# Antibody Fv variants against a HicA family toxin

The target is a type II toxin-antitoxin system HicA family toxin from Methanomicrobiales: MSVLKCDAVTKALKKKGFVLVRGRSKHIVYFFVHDGKKSEIATHLSHNKQEINDALQREMAEQTYLSKTEFAEMVSCKIGYDELVARYVDLGLLQKD

The starting Fv, numbered sequentially along its heavy (H:) and light (L:) chains, is: VH: EVQLVQSGAEVKKPGSSVKVSCKASGGSFGFYVLSWVRQAPGQGLEWMGGIDSVKDTINYAQKFQGRVTITADESTSTAYMELSSLRSEDTAVYYCAREGLGEEDPDVSWGQGTLVTVSS VL: NFMLTQPHSVSESPGKTVTISCTRSSGSIKSDPVYWYQQRPGSAPTTVIYRDSERPSGVPDRFSGSIDSSSNSASLTISGLKTEDEADYYCQSYDSSTETVVFGGGTKLTVL

Co-folded model of the target and the binder:
Amino acid sequence: MSVLKCDAVTKALKKKGFVLVRGRSKHIVYFFVHDGKKSEIATHLSHNKQEINDALQREMAEQTYLSKTEFAEMVSCKIGYDELVARYVDLGLLQKD
Amino acid sequence: EVQLVQSGAEVKKPGSSVKVSCKASGGSFGFYVLSWVRQAPGQGLEWMGGIDSVKDTINYAQKFQGRVTITADESTSTAYMELSSLRSEDTAVYYCAREGLGEEDPDVSWGQGTLVTVSS
Amino acid sequence: NFMLTQPHSVSESPGKTVTISCTRSSGSIKSDPVYWYQQRPGSAPTTVIYRDSERPSGVPDRFSGSIDSSSNSASLTISGLKTEDEADYYCQSYDSSTETVVFGGGTKLTVL
Repeated sequence: MSVLKCDAVTKALKKKGFVLVRGRSKHIVYFFVHDGKKSEIATHLSHNKQEINDALQREMAEQTYLSKTEFAEMVSCKIGYDELVARYVDLGLLQKD
Repeated sequence: EVQLVQSGAEVKKPGSSVKVSCKASGGSFGFYVLSWVRQAPGQGLEWMGGIDSVKDTINYAQKFQGRVTITADESTSTAYMELSSLRSEDTAVYYCAREGLGEEDPDVSWGQGTLVTVSS
Repeated sequence: NFMLTQPHSVSESPGKTVTISCTRSSGSIKSDPVYWYQQRPGSAPTTVIYRDSERPSGVPDRFSGSIDSSSNSASLTISGLKTEDEADYYCQSYDSSTETVVFGGGTKLTVL
């Protein structure tokens, strides 16, 4: 069981092609963007948390179409942007070029 | 920083339509809210309608429902507002305003305004 | 729909502090972000506060925004008033129930 720092997760999301988007009701969503287009791949995170526990990690992993292990690998930079694009294309969530 | 440049002033007759453009430069559309807001002489700001690019929705103020059409062309980064069945009380300055919803694009920018004068 | 109520006018001397209120008539002021716009005569509005308390680049830190849940209001505070601060000021928020935008009626600030 691991706990992740909120800052580490948000920094990783940004480095891996997710764009922080602010909702009109003060809701925050990270959308995966590829080729200048938003995708349906999105995860959200409350700004009130310092740490992201196991349950929230599972939720964010599901939202980003990753296993919990793969989510942790994305945060630790073992999975990069190009690997995410390839995975999302394989899952049919992005179009091949 | 995103800059909004609007089309030029127009003089229109009652019963006609006007279409005002608002072009974003210095950035892509991205994630945004774009509003059309008007101001009659000596009056306050009045919201007409707008685009939410996250929800992919267009909403109108009840007062303008049926007379206003708002569209966007993302390939040219240009939004449009068309107001039909013009009356003298539609004489106003029409503004576009864009809020960037992405973290790297957080500001609300205003266009320079477009004067529309409705007179016989 | 809710209304946002601002005083019609406020005045204060250069160097002093002024506060402009923006009171929401129904629902919580905290439900939706509040924005503040400055409009000088003959000019387009410019943003001085977005999302309750954030300042755009180039807006001096003597402009601040705040939210008061107990009075159900937002406030724009301008300290160290300068003559160039003389303008109309509008608050704005969002009505999430109708997905529409609400503007306050505006406040004319006079710097004497």

All structures and binding outcomes here are computational predictions, and none has been measured.

## H:F31→V and H:V54→I

Combining H:F31→V in CDR-H1 with H:V54→I in CDR-H2 is predicted to be very harmful. In the starting design, which is the first baseline, H:F31 lies against target V19, V21, F31, V33 and K38, while H:V54 also touches target F31. The variant has no reliable bound model. Valine may be too short to cover this mostly hydrophobic patch, but the two changes are not separated here.

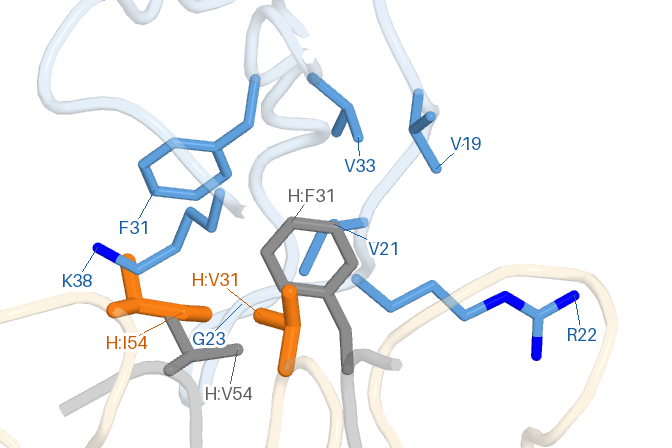
H:F31→V and H:V54→I near target V19, V21, F31, V33 and K38, with old side chains gray, new ones orange and target residues blue. Throughout, dashed lines are the polar contacts of just the one model drawn; some don't hold up in repeat predictions, and the text doesn't count them.

## H:F31→L

On its own, H:F31→L is predicted to destabilize the complex greatly. The variant cannot be placed on the target with confidence. Leucine is still hydrophobic, so the patch around target V21 and F31 probably also needs the broad, flat shape of the phenyl ring.

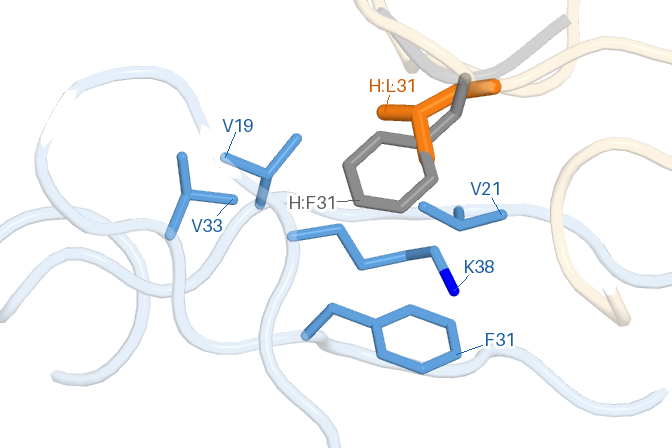
H:F31→L with target V19, V21, F31, V33 and K38.

## H:L101→D

The CDR-H3 variant H:L101→D is expected to be a weaker binder. In the baseline, H:L101 forms a main-chain hydrogen bond with the backbone of target R22, on a strand. Aspartate could in principle keep that bond, so the cost may come from bringing a charge against the strand, although there is no dependable model to check.

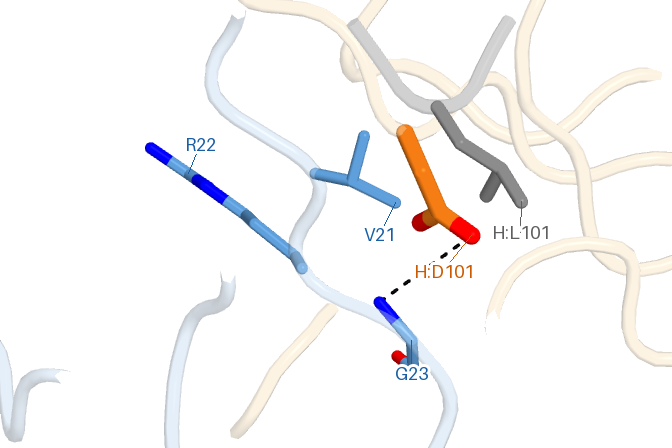
H:L101→D beside target V21, R22 and G23.

## H:L101→Y and L:R51→K

Together, H:L101→Y and the CDR-L2 change L:R51→K are predicted to be strongly harmful. Both original residues meet target R22. L:R51 rests against it despite their shared positive charge, and also hydrogen bonds to the backbone of target G23. Lysine may lose that bond or tyrosine may crowd the strand, but the binding mode is too uncertain to tell.

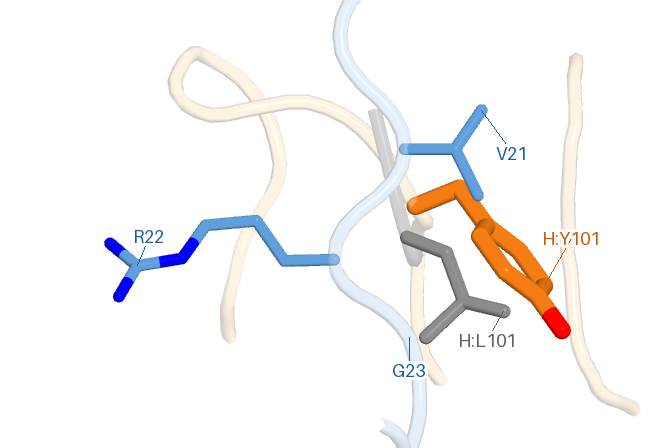
H:L101→Y beside target V21, R22 and G23.

## H:G102→S and L:Y94→P

The pair H:G102→S in CDR-H3 and L:Y94→P in CDR-L3 is predicted to be harmless, with no real gain, and is not kept. H:G102 only grazes target L20, and serine brushes V19, L20 and V21 just as lightly. Proline gives up most of the contact between L:Y94 and target R24. That contact seems dispensable, unless the serine offsets its loss.

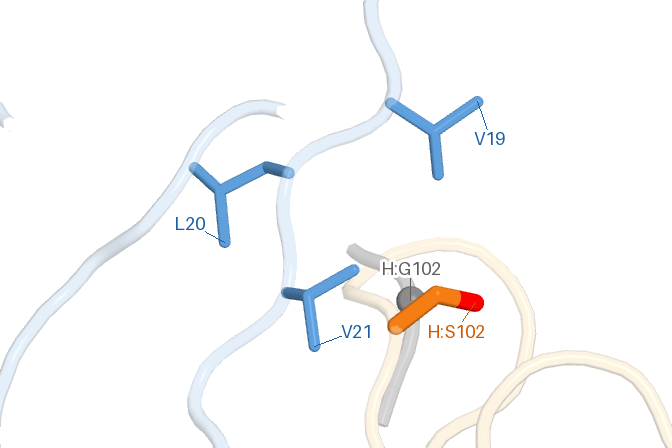
H:G102→S alongside target V19, L20 and V21.

## H:F31→W and L:D32→E

With H:F31→W and the CDR-L1 change L:D32→E, predicted binding is about the same, and the baseline stays. Tryptophan keeps target V21, F31 and K38 but loses V19 and V33. Where L:D32 hardly reaches target K26, glutamate hydrogen bonds to S25, which L:P33 now touches too. Meanwhile, H:D56 loses its salt bridge to target K38, and H:E103 its backbone bond to target L20. These gains and losses may cancel.

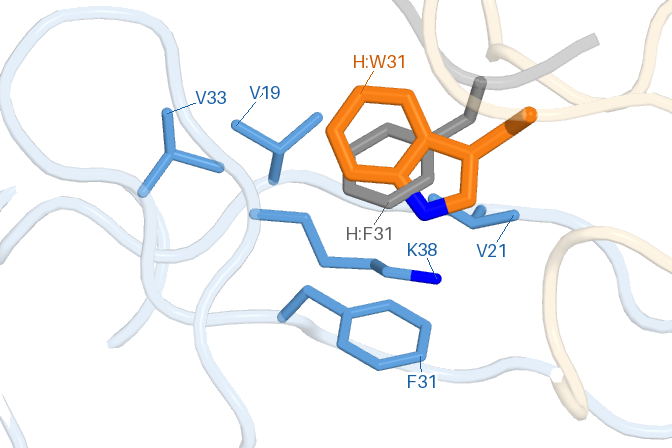
H:F31→W among target V19, V21, F31, V33 and K38.

## H:S28→T and H:G30→I

The CDR-H1 changes H:S28→T and H:G30→I are predicted to stabilize the complex, and both enter the baseline. Neither serine nor threonine at H:28 makes lasting contact with the target. H:G30 makes none either, but isoleucine reaches target G36 and K38 in a loop. This added packing is the likelier source of the gain, though neither change is tested alone.

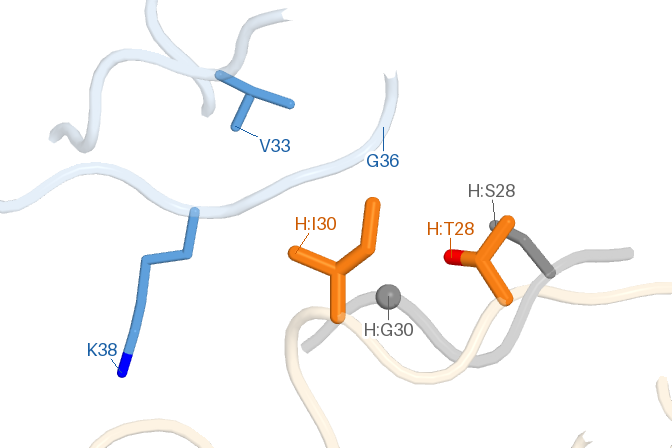
H:G30→I and H:S28→T with target V33, G36 and K38.

## H:I30→G and H:E103→Y

A variant carrying H:I30→G and the CDR-H3 change H:E103→Y is expected to be a much weaker binder. No trustworthy complex emerges. Glycine removes the side chain that meets target G36 and K38. H:E103 forms a salt bridge with target K14 and holds L20 through packing and a backbone bond, and neutral tyrosine cannot replace that charge pair. Both changes plausibly contribute.

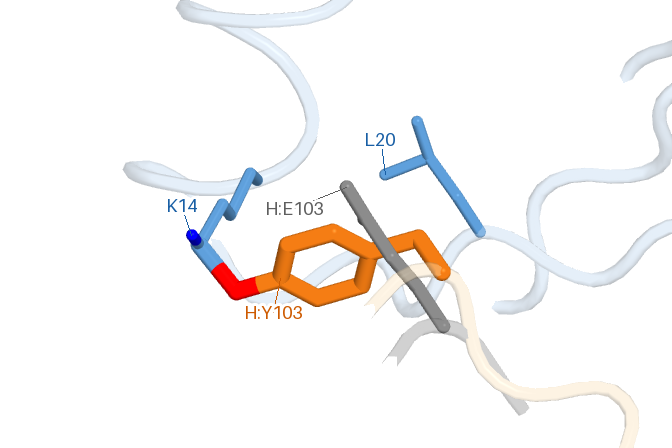
H:E103→Y near target K14 and L20.

## H:F31→W and L:S96→D

Pairing H:F31→W with L:S96→D in CDR-L3 is predicted to be harmful. Tryptophan touches the same target residues as phenylalanine here, and L:96 has no persistent contact in either form. H:D52 gains contact with target R24, but H:I30 leaves target G36 and H:V54 loses a backbone hydrogen bond to target K38. The larger ring may displace its neighbors, though an effect of the added charge cannot be excluded.

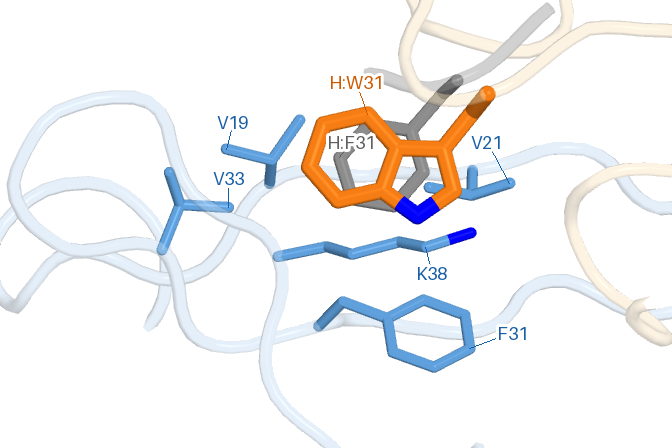
H:F31→W with target V19, V21, F31, V33 and K38.

## H:I30→H

H:I30→H is predicted to destabilize the complex. Histidine stays against target G36 and adds a hydrogen bond to its backbone, but lacks the isoleucine's contact with target K38. The bond from the H:V54 backbone to K38 also disappears. The new polar contact apparently does not repay the lost aliphatic packing.

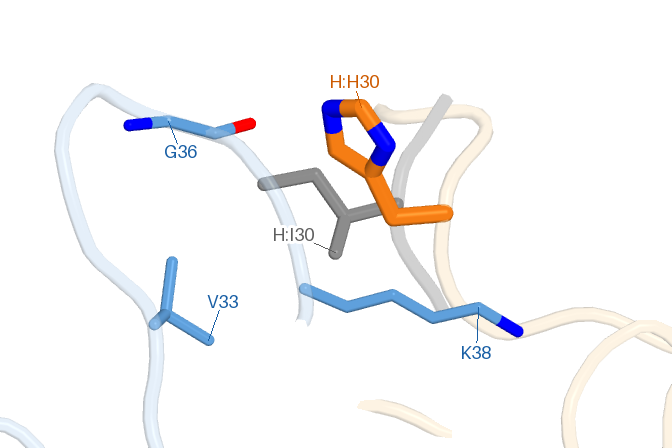
H:I30→H near target V33, G36 and K38.

## H:V33→Q

The CDR-H1 change H:V33→Q is predicted to be harmless but no improvement, so valine stays. Both side chains lie against target R24. Glutamine adds a hydrogen bond to it, while H:V54 loses its backbone bond to target K38. The exchange may simply be even, especially as a polar group must shed water to form a new bond.

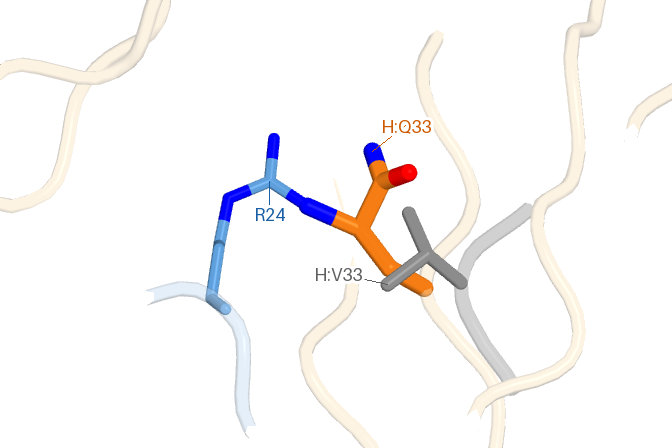
H:V33→Q next to target R24.

## H:G102→T

H:G102→T is predicted to be helpful and joins the baseline. Glycine only skims target V19, L20 and V21, whereas threonine settles against V19. The gain comes despite loss of the backbone bond between H:E103 and target L20. Serine makes only glancing contact here in the earlier paired variant, which suggests that the extra methyl group of threonine supplies the useful packing.

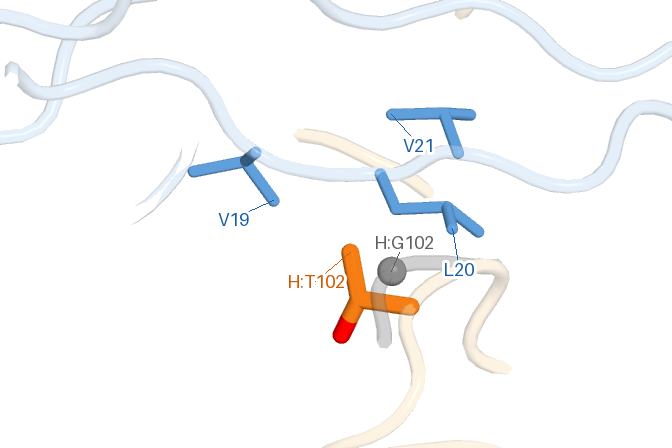
H:G102→T alongside target V19, L20 and V21.

## H:E103→F and L:E54→Y

With H:E103→F and the CDR-L2 change L:E54→Y, the Fv is expected to be a weaker binder. In the baseline, H:E103 pairs with target K14 and touches L20, while L:E54 pairs with target R22. Phenylalanine instead leans on R22, and tyrosine finds no stable partner. H:L101 also stops packing against R22, and target K26 loses both its contact with L:P33 and its salt bridge to L:D52. Trading acids for aromatic rings seems a poor match for this basic surface.

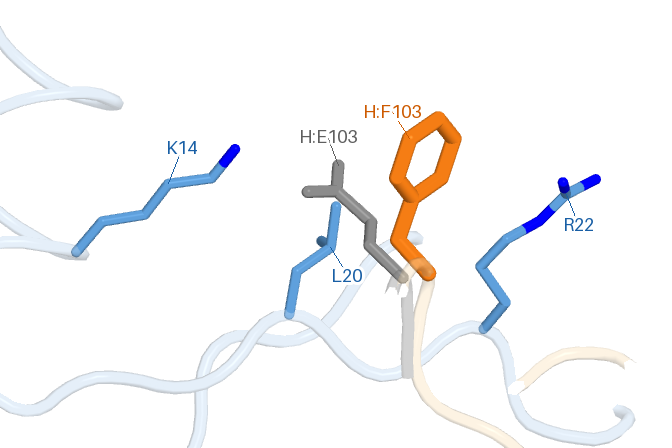
H:E103→F with target K14, L20 and R22.

## H:L101→D with H:T102 present

On the current baseline, H:L101→D is predicted to be very harmful. Aspartate keeps the main-chain bond to target R22, but its packing shifts from R22 to V21. H:V54 gains contact with target V21 and loses its backbone bond to K38. No salt bridge forms with R22, so the likely cost is an unpaired carboxylate against a hydrophobic side chain.

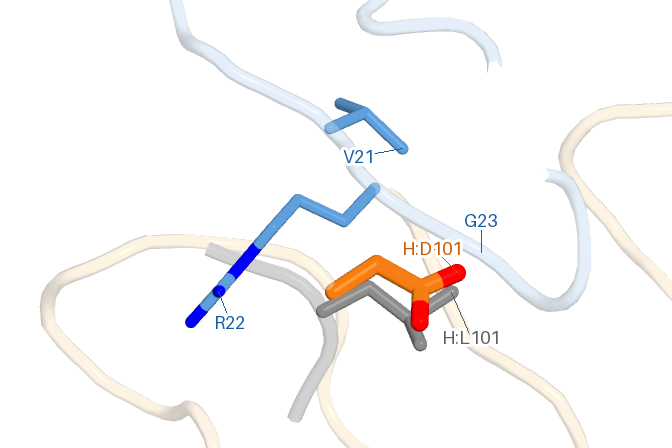
H:L101→D near target V21, R22 and G23.

## H:F31→Q and H:L101→W

The combination of H:F31→Q and H:L101→W is predicted to destabilize the complex severely. Its placement on the target is unresolved. Glutamine offers a polar amide to the patch that phenylalanine covers, and tryptophan may be too bulky where leucine meets target R22. Either could account for the result.

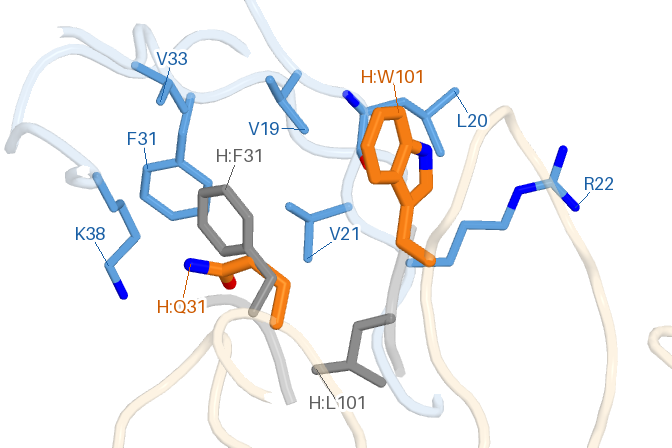
H:F31→Q and H:L101→W with target V19, L20, V21, R22, F31, V33 and K38.

## H:F31→V

H:F31→V alone is expected to give a far weaker binder. As when it is paired with H:V54→I, no convincing bound structure results. Here the loss belongs to valine alone, probably because it cannot span target V19, V21, F31, V33 and K38 as the ring does.

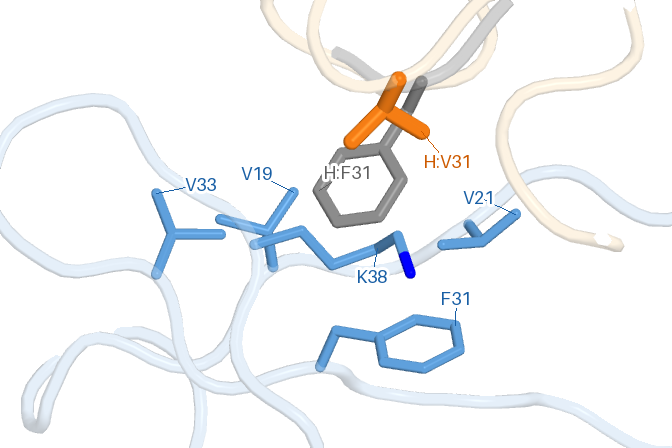
H:F31→V among target V19, V21, F31, V33 and K38.

## L:P33→D

The CDR-L1 change L:P33→D is predicted to stabilize the complex and is kept. Aspartate preserves the proline's packing against target R24 and K26, and adds a salt bridge to R22 and a main-chain hydrogen bond with R24. It probably helps both by matching the local charge and by freeing the backbone, since proline is rigid and has no amide hydrogen to donate.

Nearby, H:D52 gains a salt bridge to target R24, L:D32 a hydrogen bond to target S25, and H:V54 contact with target V21. In exchange, target R22 loses its packing with H:L101 and its salt bridge to L:E54, and L:R51 no longer bonds to target G23.

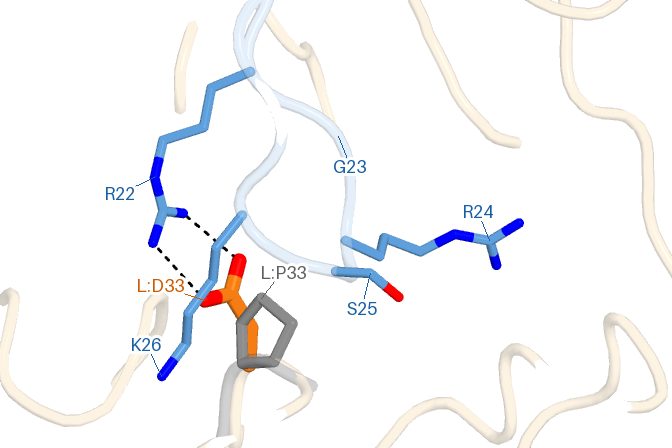
L:P33→D with target R22, G23, R24, S25 and K26.

## Final design

The best design carries H:S28→T, H:G30→I, H:G102→T and L:P33→D. It is expected to be a much stronger binder than the starting Fv, and its interface is modelled with confidence.

Its sequence is: VH: EVQLVQSGAEVKKPGSSVKVSCKASGGTFIFYVLSWVRQAPGQGLEWMGGIDSVKDTINYAQKFQGRVTITADESTSTAYMELSSLRSEDTAVYYCAREGLTEEDPDVSWGQGTLVTVSS VL: NFMLTQPHSVSESPGKTVTISCTRSSGSIKSDDVYWYQQRPGSAPTTVIYRDSERPSGVPDRFSGSIDSSSNSASLTISGLKTEDEADYYCQSYDSSTETVVFGGGTKLTVL

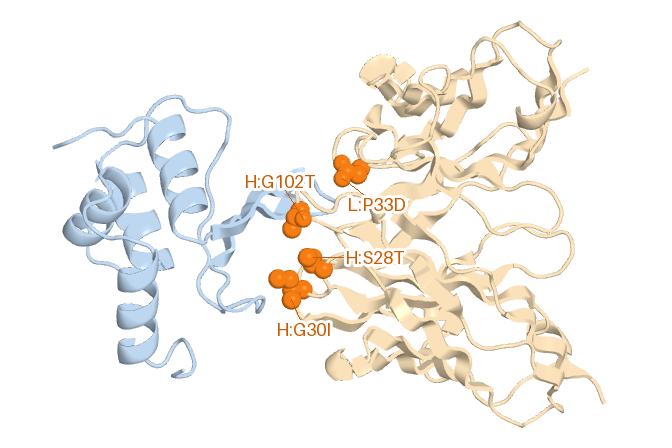
The final complex, with the target pale blue, the binder pale orange and the side chains that differ from the start as orange spheres.

## What this target wants from a binder

The predictions favor well-fitted nonpolar contact with target V19, V21, F31 and V33, centered on phenylalanine at H:31 and supported by H:V54. Around it, they favor an aliphatic side chain such as isoleucine at H:30 against the target loop at G36, threonine at H:102 against target V19, and leucine at H:101, whose backbone bonds to target R22.

For the target's basic residues, the models favor acidic partners: L:D33 for R22, H:D52 for R24, L:D52 for K26 and H:D56 for K38. Glutamate also looks preferable at H:103, although it is only replaced in paired changes and its salt bridge to target K14 is absent from the final model.

The predictions argue against valine or leucine at H:31, where tryptophan also shows no advantage, and against histidine at H:30 and aspartate at H:101. Paired changes also cast doubt on glutamine at H:31 and on aromatic rings at H:101 or H:103. An extra hydrogen bond is not enough by itself, and negative charge appears useful where it reaches a basic partner without giving up nonpolar packing.